# Designing a minibinder against lactoylglutathione lyase

The binder covers a patch of β-strands and adjoining loops on lactoylglutathione lyase, where aromatic and aliphatic side chains lie among charged ones. Structures and binding outcomes here are all computed, not measured.

Target sequence: MKIFITSLFVDDQAKALKFYTDVLGFIKKTDVPAGQFRWLTIVSPEGPADVELLLEPDENPAARAYQKALREQGIPATMFKVADIQKEYERLKNLGVVFTVPPTKMGLATGAIFDDTCGNLISIIQP

Starting binder, 84 residues: RKRRLVVFNKRGKEIIFDLDRKRFSGDIDALSDLDLYDLLKFIMIRERMLEDGDASEDDIEAPDRSTDAFLEGLDAEQEEVEED

A model of the two together, with the target as the first chain:
Amino acid sequence: MKIFITSLFVDDQAKALKFYTDVLGFIKKTDVPAGQFRWLTIVSPEGPADVELLLEPDENPAARAYQKALREQGIPATMFKVADIQKEYERLKNLGVVFTVPPTKMGLATGAIFDDTCGNLISIIQP
Amino acid sequence: RKRRLVVFNKRGKEIIFDLDRKRFSGDIDALSDLDLYDLLKFIMIRERMLEDGDASEDDIEAPDRSTDAFLEGLDAEQEEVEED
């Protein structure tokens, strides 16, 4: 079993695309319209190229309720690996990204959590 | 050469996805934008499998049981047709 395409619910796909590409540094791979929605995938330039993140519309009330519940509990929707979390923190903070948890040591790793402006908290980790 | 995917709903009407132009046409007025998105999900997974070499067009037929449960909500059946 491999990770193929995994999804992240977002409240606005156009806004999410800009945030995840212009701010976070992901690359758009697929963008196909279906009415007002899009099949919209991104990949990391650091790889692997065959693992895609789907920026999925949260139009389903269950998806919105899930996002709200996780956010109210401070639970990140997903986690990304970074090579230098302090550099990434400063870069993202200077771009106006709001961190709910600054870089914090947790044993051998350092983690942080930020608001993606799309309905999610996102964790980053430097192992 | 133009390629398209044709799906037949239970009324026998066509829902068409143009694989080159990346758009729906046919009997789509009864479908919400979210229904079209859910149908597009199956199409895009199929296209990715073909690109990866995990299947050939001969191996991929109109989805039967798992897509039938999904398409029962959309009132449709799926078939691929190449258009010259």
């Amino acid at each position: 079993m491999k990770i193929f395409i995994t999804s992240l619910f977002v409240d606005d796909q156009a806004k999410a695309l800009k945030f995840y590409t212009d701010v976070l540094g992901f690359i758009k791979k697929t963008d196909v319209p279906a009415g007002q929605f899009r099949w919209l995938t991104i990949v990391s330039p650091e790889g692997p190229a065959d693992v895609e993140l789907l920026l999925e519309p949260d139009e389903n009330p269950a998806a919105r309720a899930y996002q709200k519940a996780l956010r109210e509990q401070g639970i990140p929707a997903t986690m990304f690996k970074v090579a230098d979390i302090q550099k990434e923190y400063e870069r993202l903070k200077n771009l106006g990204v709001v961190f709910t948890v600054p870089p914090t040591k947790m044993g051998l790793a350092t983690g942080a959590i930020f608001d993606d402006t799309c309905g999610n908290l996102i964790s980053i980790i430097q192992p | 050469r133009k390629r398209r995917l044709v799906v037949f709903n239970k009324r026998g009407k066509e829902i068409i996805f143009d694989l080159d132009r990346k758009r729906f046409s046919g009997d789509i007025d009864a479908l919400s934008d979210l229904d079209l998105y859910d149908l597009l999900k199956f199409i895009m997974i199929r296209e990715r499998m073909l690109e990866d070499g995990d299947a050939s067009e001969d191996d991929i037929e109109a989805p039967d049981r798992s897509t039938d449960a999904f398409l029962e909500g959309l009132d449709a059946e799926q078939e691929e047709v190449e258009e010259d």

The binder's first helix supplies most of the initial contacts, helped by its second and third strands. Every swap is in the binder, and target residues are identified as such. Each mutant is built on and compared with the baseline, the best design so far.

## 1. L34Y, L36F, R48A

All three sites lie in the first helix. L34 rests on target F37, and L36 grazes target A34 and G35. R48 touches target F4, hydrogen-bonds to the D50 backbone and forms a salt bridge with E52, despite the like charge of nearby K29.

The mutant is a poorer predicted binder, with no reliable placement. Alanine cannot form a salt bridge, but the other swaps may also matter.

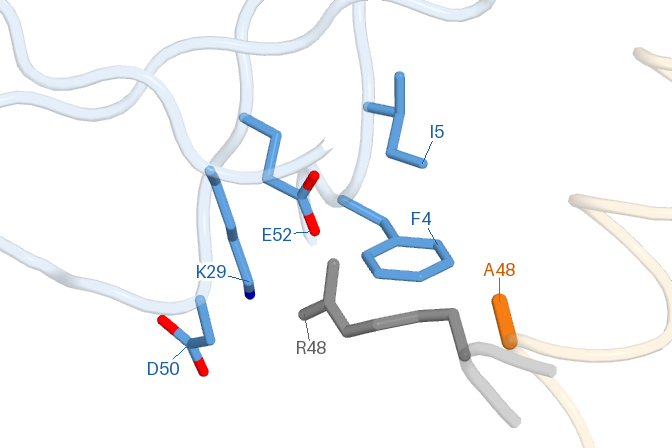
R48A near target F4, K29, D50 and E52, with the old side chain gray, the new one orange and target residues blue. Only one of the repeated predictions is pictured each time, with dashes for its possible hydrogen bonds; the description keeps to bonds found in a majority of the models.

## 2. L36F

This swap now stands alone, replacing the leucine beside target A34 and G35. Predicted affinity decreases, and the pose is uncertain. A rigid ring may fit poorly against this turn, which could also explain the previous result.

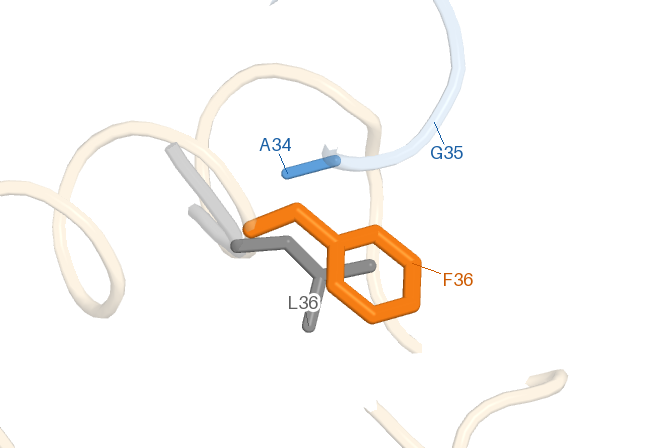
L36F beside target A34 and G35.

## 3. L34W, Y37V, R48L

Besides L34 and R48, this mutant replaces Y37, which spreads over target F37, R38, W39, E56 and P57. It is far inferior by the score, and no dependable complex emerges. Losing both a broad ring and a salt bridge is a plausible cause.

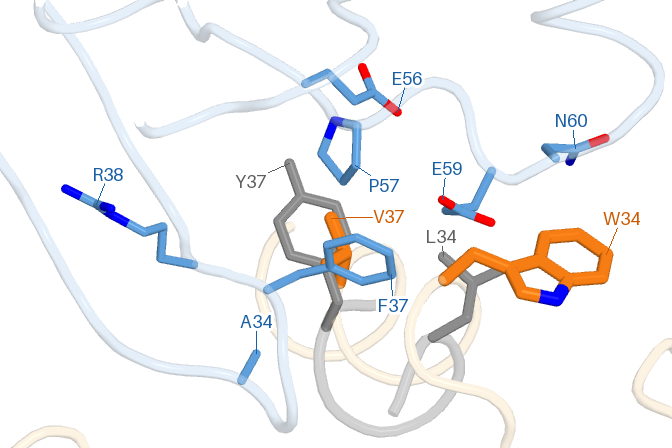
Y37V and L34W near target F37, R38, E56 and P57.

## 4. F17Y

F17, in the second strand, leans on target V32. With tyrosine, predicted affinity is essentially unchanged, so the baseline stays. The new ring only brushes V32, suggesting that close packing here is not critical.

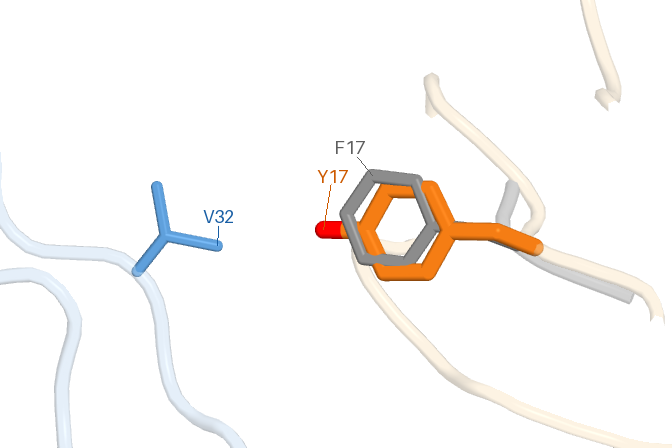
F17Y beside target V32.

## 5. D33Q, L36F, Y37S

D33, in the first helix, lies against target G35, Q36 and F37, hydrogen-bonding to the backbone and side chain of Q36. Replacing it along with L36 and Y37 is expected to reduce affinity sharply. The model cannot place this mutant with confidence. Serine is too small to cover the tyrosine's surface, and L36F is already unfavorable alone.

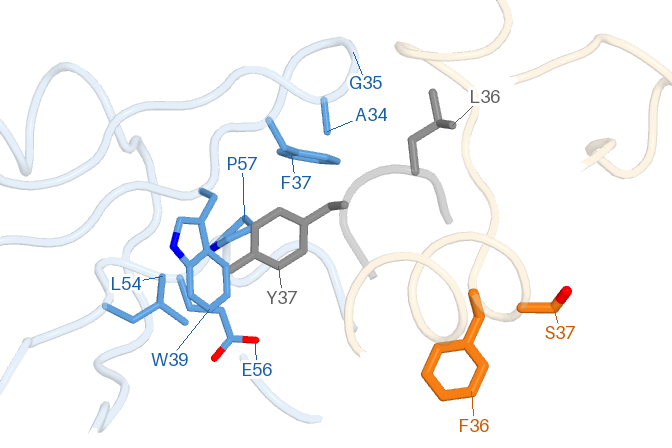
Y37S and L36F, overlaid on the baseline pose, near target A34, G35, F37 and W39.

## 6. D33S, L40D, R48Y

L40 sits on target V32, A34 and W39, between the helix's polar contacts at D33 and R48. The triple mutant is much less likely to bind, by the model, and has no trustworthy pose. It probably suffers from placing a charge on hydrophobic surface while disturbing both polar sites.

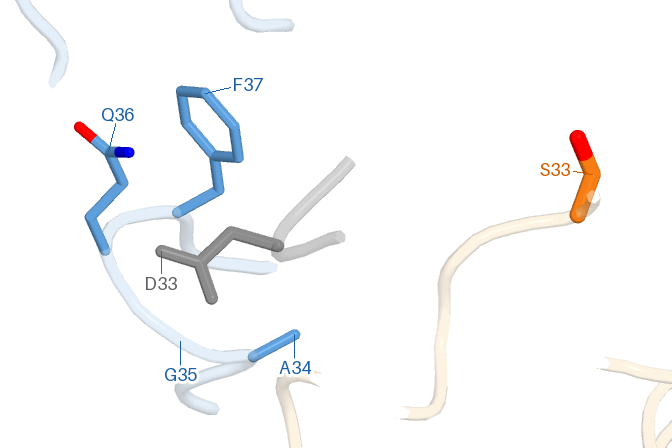
D33S, overlaid on the baseline pose, near target G35, Q36 and F37.

## 7. L40A

Here the leucine on target V32, A34 and W39 shrinks to alanine. The mutant is a better predicted binder and becomes the baseline.

A40 touches only target V32, but the third strand engages. R23 hydrogen-bonds to the target D31 backbone and meets P33, while F24 reaches target V32. Contacts from K22 to target V32 and from Y37 to target E56 fade. Removing bulk apparently lets the strand settle closer.

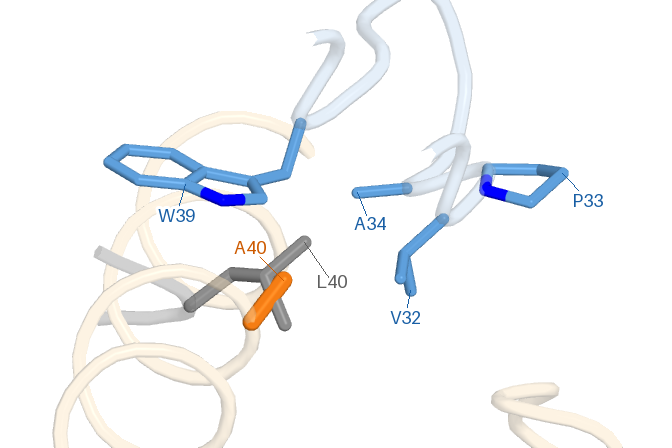
L40A among target V32, P33, A34 and W39.

## 8. R23H, D33L, L36M

R23 holds the target D31 backbone, D33 holds target Q36, and L36 now rests on target A34. Predicted affinity decreases steeply, and the docking is unresolved. Leucine cannot reproduce the aspartate's hydrogen bonds, and histidine may lack arginine's reach.

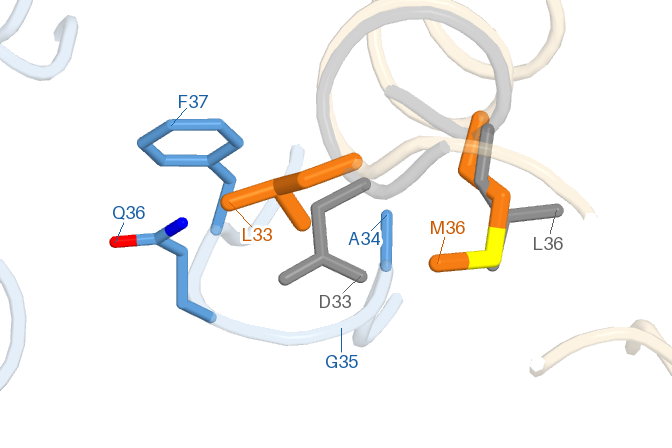
D33L and L36M, overlaid on the baseline pose, near target A34, G35 and Q36.

## 9. K41I, R48I

K41 lies along target W39, and R48 pairs with target E52. This mutant is far inferior by the score, with no credible pose. Short, branched isoleucines probably cannot stand in for long, flexible, charged side chains, though neither swap is isolated.

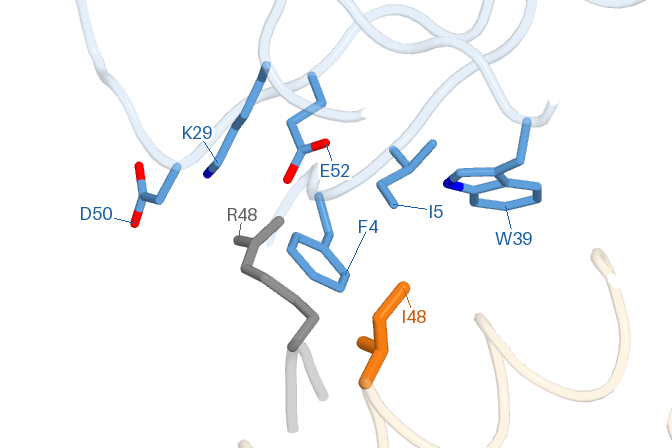
R48I near target F4, D50 and E52.

## 10. L34R, M44Y

L34 touches target F37, while M44, farther along the helix, covers target T30, V32 and W39. The pair is expected to enhance affinity, and both swaps carry forward.

R34 still meets target F37. Y44 packs against target I5, T30, W39 and E52 and hydrogen-bonds to E52, while A40 gains target W39. A ring with a polar tip seems suited to this mixed surface, but the credit cannot be divided.

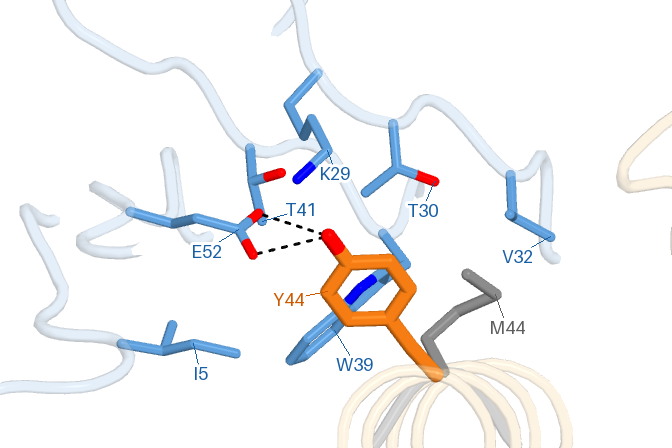
M44Y among target I5, T30, W39 and E52.

## 11. F24H, R34L, A40G

F24 contacts target V32, R34 target F37, and A40 target V32 and W39. The mutant is a much poorer predicted binder whose placement is unclear. Histidine and glycine offer V32 less hydrophobic surface, and glycine may also loosen the helix.

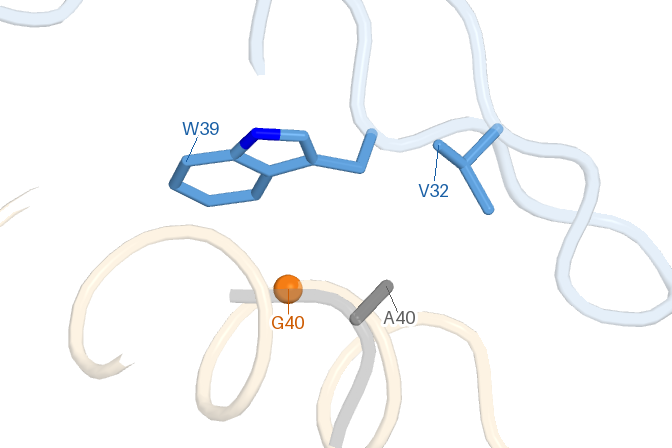
A40G, overlaid on the baseline pose, near target V32 and W39.

## 12. F17L, Y44W

The rings replaced here sit on target V32 and beside target W39 and E52, respectively. Predicted affinity decreases greatly.

L17 makes no lasting contact. W44 keeps the tyrosine's partners and adds target F4, but R23 and R48 lose their hydrogen bonds to the target backbone, and R34 leaves target F37. The larger ring may shift the binder, although F17L could contribute.

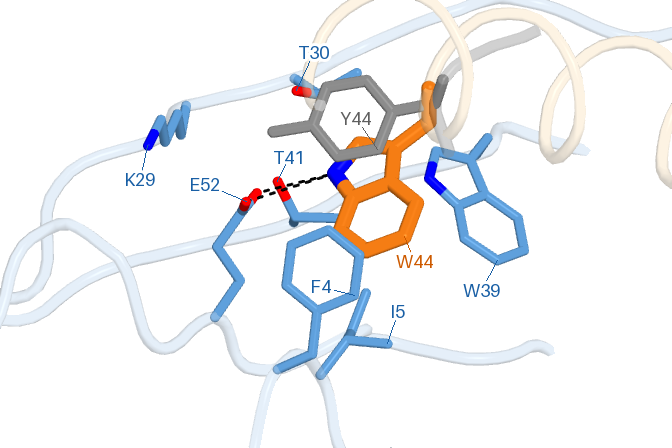
Y44W among target F4, I5, T30, W39 and E52.

## 13. R34A, Y37F, K41R

R34 and Y37 share target F37, while Y37 and K41 share target W39. The mutant is less likely to bind, by the model.

The new alanine scarcely reaches target F37, and A40 loses target V32. The phenylalanine keeps the tyrosine's contacts and adds target L54, and R41 stays on target W39. Thinner packing at positions 34 and 40 may be the cost.

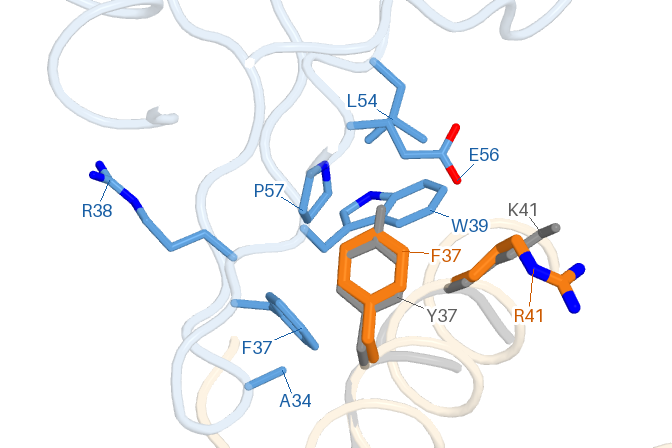
Y37F and K41R near target F37, R38, W39, L54 and P57.

## 14. L36A, Y37R

L36 contacts target A34, and Y37 spans target F37, R38, W39 and P57. These swaps are expected to reduce affinity greatly.

A36 retains its contact. R37 forms a salt bridge with target E56, but keeps only target F37 of its former partners. D33 loses its hydrogen bonds and approaches negatively charged target E59. The new ion pair apparently cannot repay these losses.

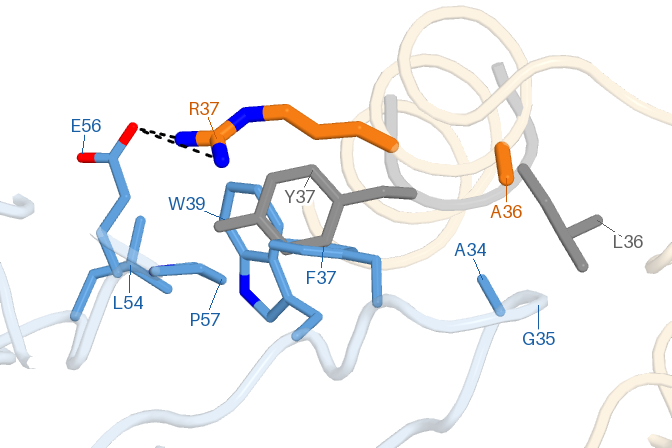
Y37R and L36A near target A34, F37, W39 and E56.

## 15. R34I

Only the arginine on target F37 changes. The mutant is inferior by the score. I34 still touches that ring; elsewhere, A40 loses target W39 and Y44 gains a hydrogen bond to target T30. These contacts do not clearly explain the preference for arginine.

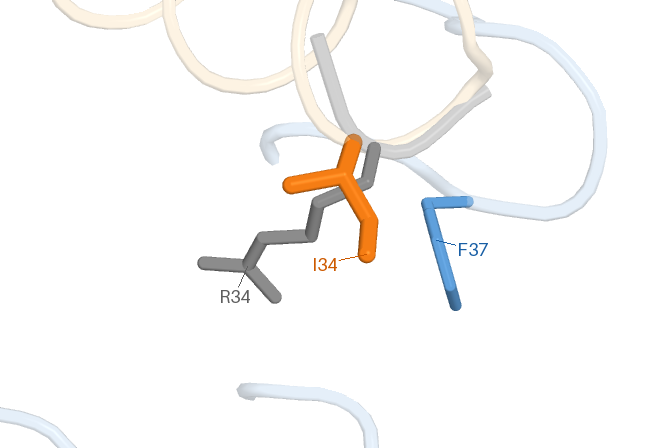
R34I beside target F37.

## 16. D33G, Y37F, Y44F

This mutant removes the carboxylate bonded to target Q36 and both tyrosine hydroxyls, including the one bonded to target E52. It is a far poorer predicted binder.

Both rings keep most or all of their packing, but G33 only skims the target, F44 forms no hydrogen bond, and R34 leaves target F37. Packing alone seems insufficient.

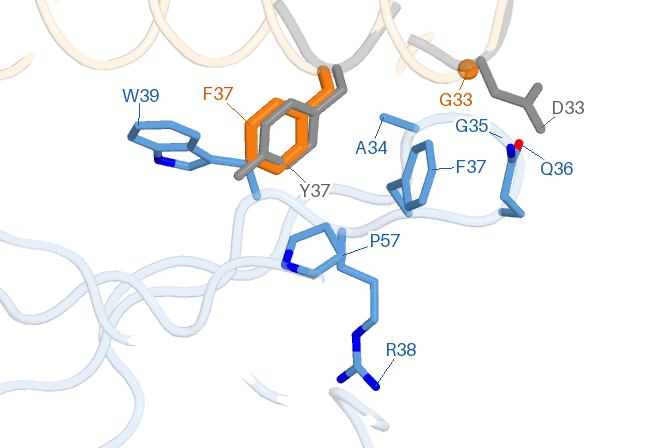
Y37F and D33G near target G35, Q36, F37 and W39.

## 17. K22L, E57P, P63H

K22, in the third strand, brushes target D31, V32 and P33. E57 and P63, in the second helix, have no stable target contact. Predicted affinity increases, and all three swaps join the baseline.

L22 lightly touches target T30 and V32, while P57 and H63 remain off the interface. Y44 adds a hydrogen bond to target T30, and A40 loses target W39. Both changes also accompany R34I, so the gain is unexplained by contacts.

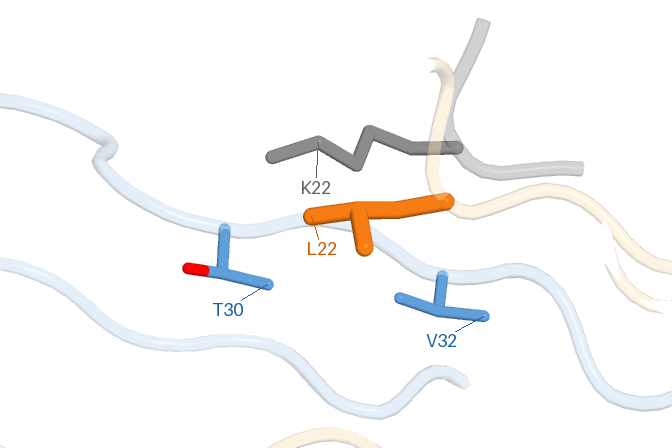
K22L near target T30 and V32.

## 18. Y37F, Y44L, R48N

Y37 covers target F37 and W39, Y44 hydrogen-bonds to target T30 and E52, and R48 also binds E52. The mutant is much less likely to bind, by the model, and finds no convincing pose. Giving up both grips on E52 is a likely reason.

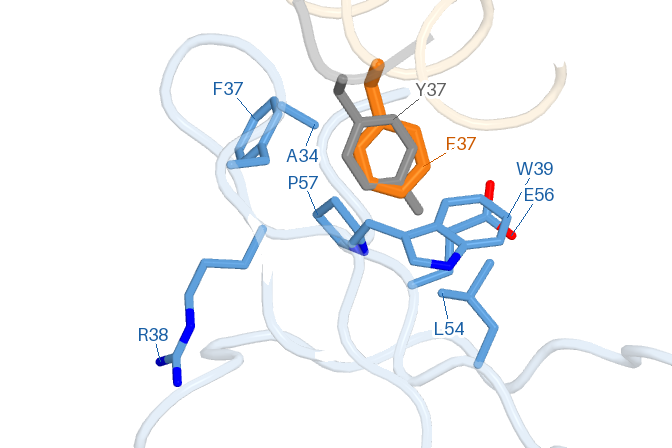
Y37F near target F37, R38, W39 and P57.

## What this target wants

The best design is mutant 17, carrying K22L, L34R, L40A, M44Y, E57P and P63H. It is a far better predicted binder than the start, with a confidently modelled interface.

Final binder: RKRRLVVFNKRGKEIIFDLDRLRFSGDIDALSDRDLYDLAKFIYIRERMLEDGDASPDDIEAHDRSTDAFLEGLDAEQEEVEED

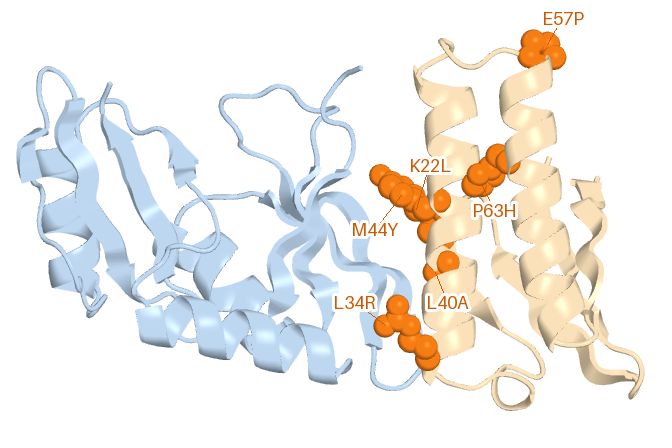
The final complex, with the target pale blue, the binder pale orange and changed side chains as orange spheres.

The predictions favor a helix with aromatic packing in the middle and polar anchors at either end. Keep D33 for hydrogen bonds to target Q36, an aromatic Y37 across target F37, R38, W39 and P57, and K41 along target W39. Tyrosine at 44 combines packing with bonds to target T30 and E52, and R48 adds a salt bridge to E52. Much of this evidence comes from combined swaps.

Single swaps favor alanine over leucine at 40, arginine over isoleucine at 34, and leucine over phenylalanine at 36; position 17 accepts phenylalanine or tyrosine. A small residue at 40 seems to let R23 and F24 engage target D31 to P33. At the edge, I45 meets target F4 and D54 pairs with target K2.

The predictions discourage extra bulk at 36 and 40, losing the ring at 37, and stripping the polar groups from 33, 44 and 48.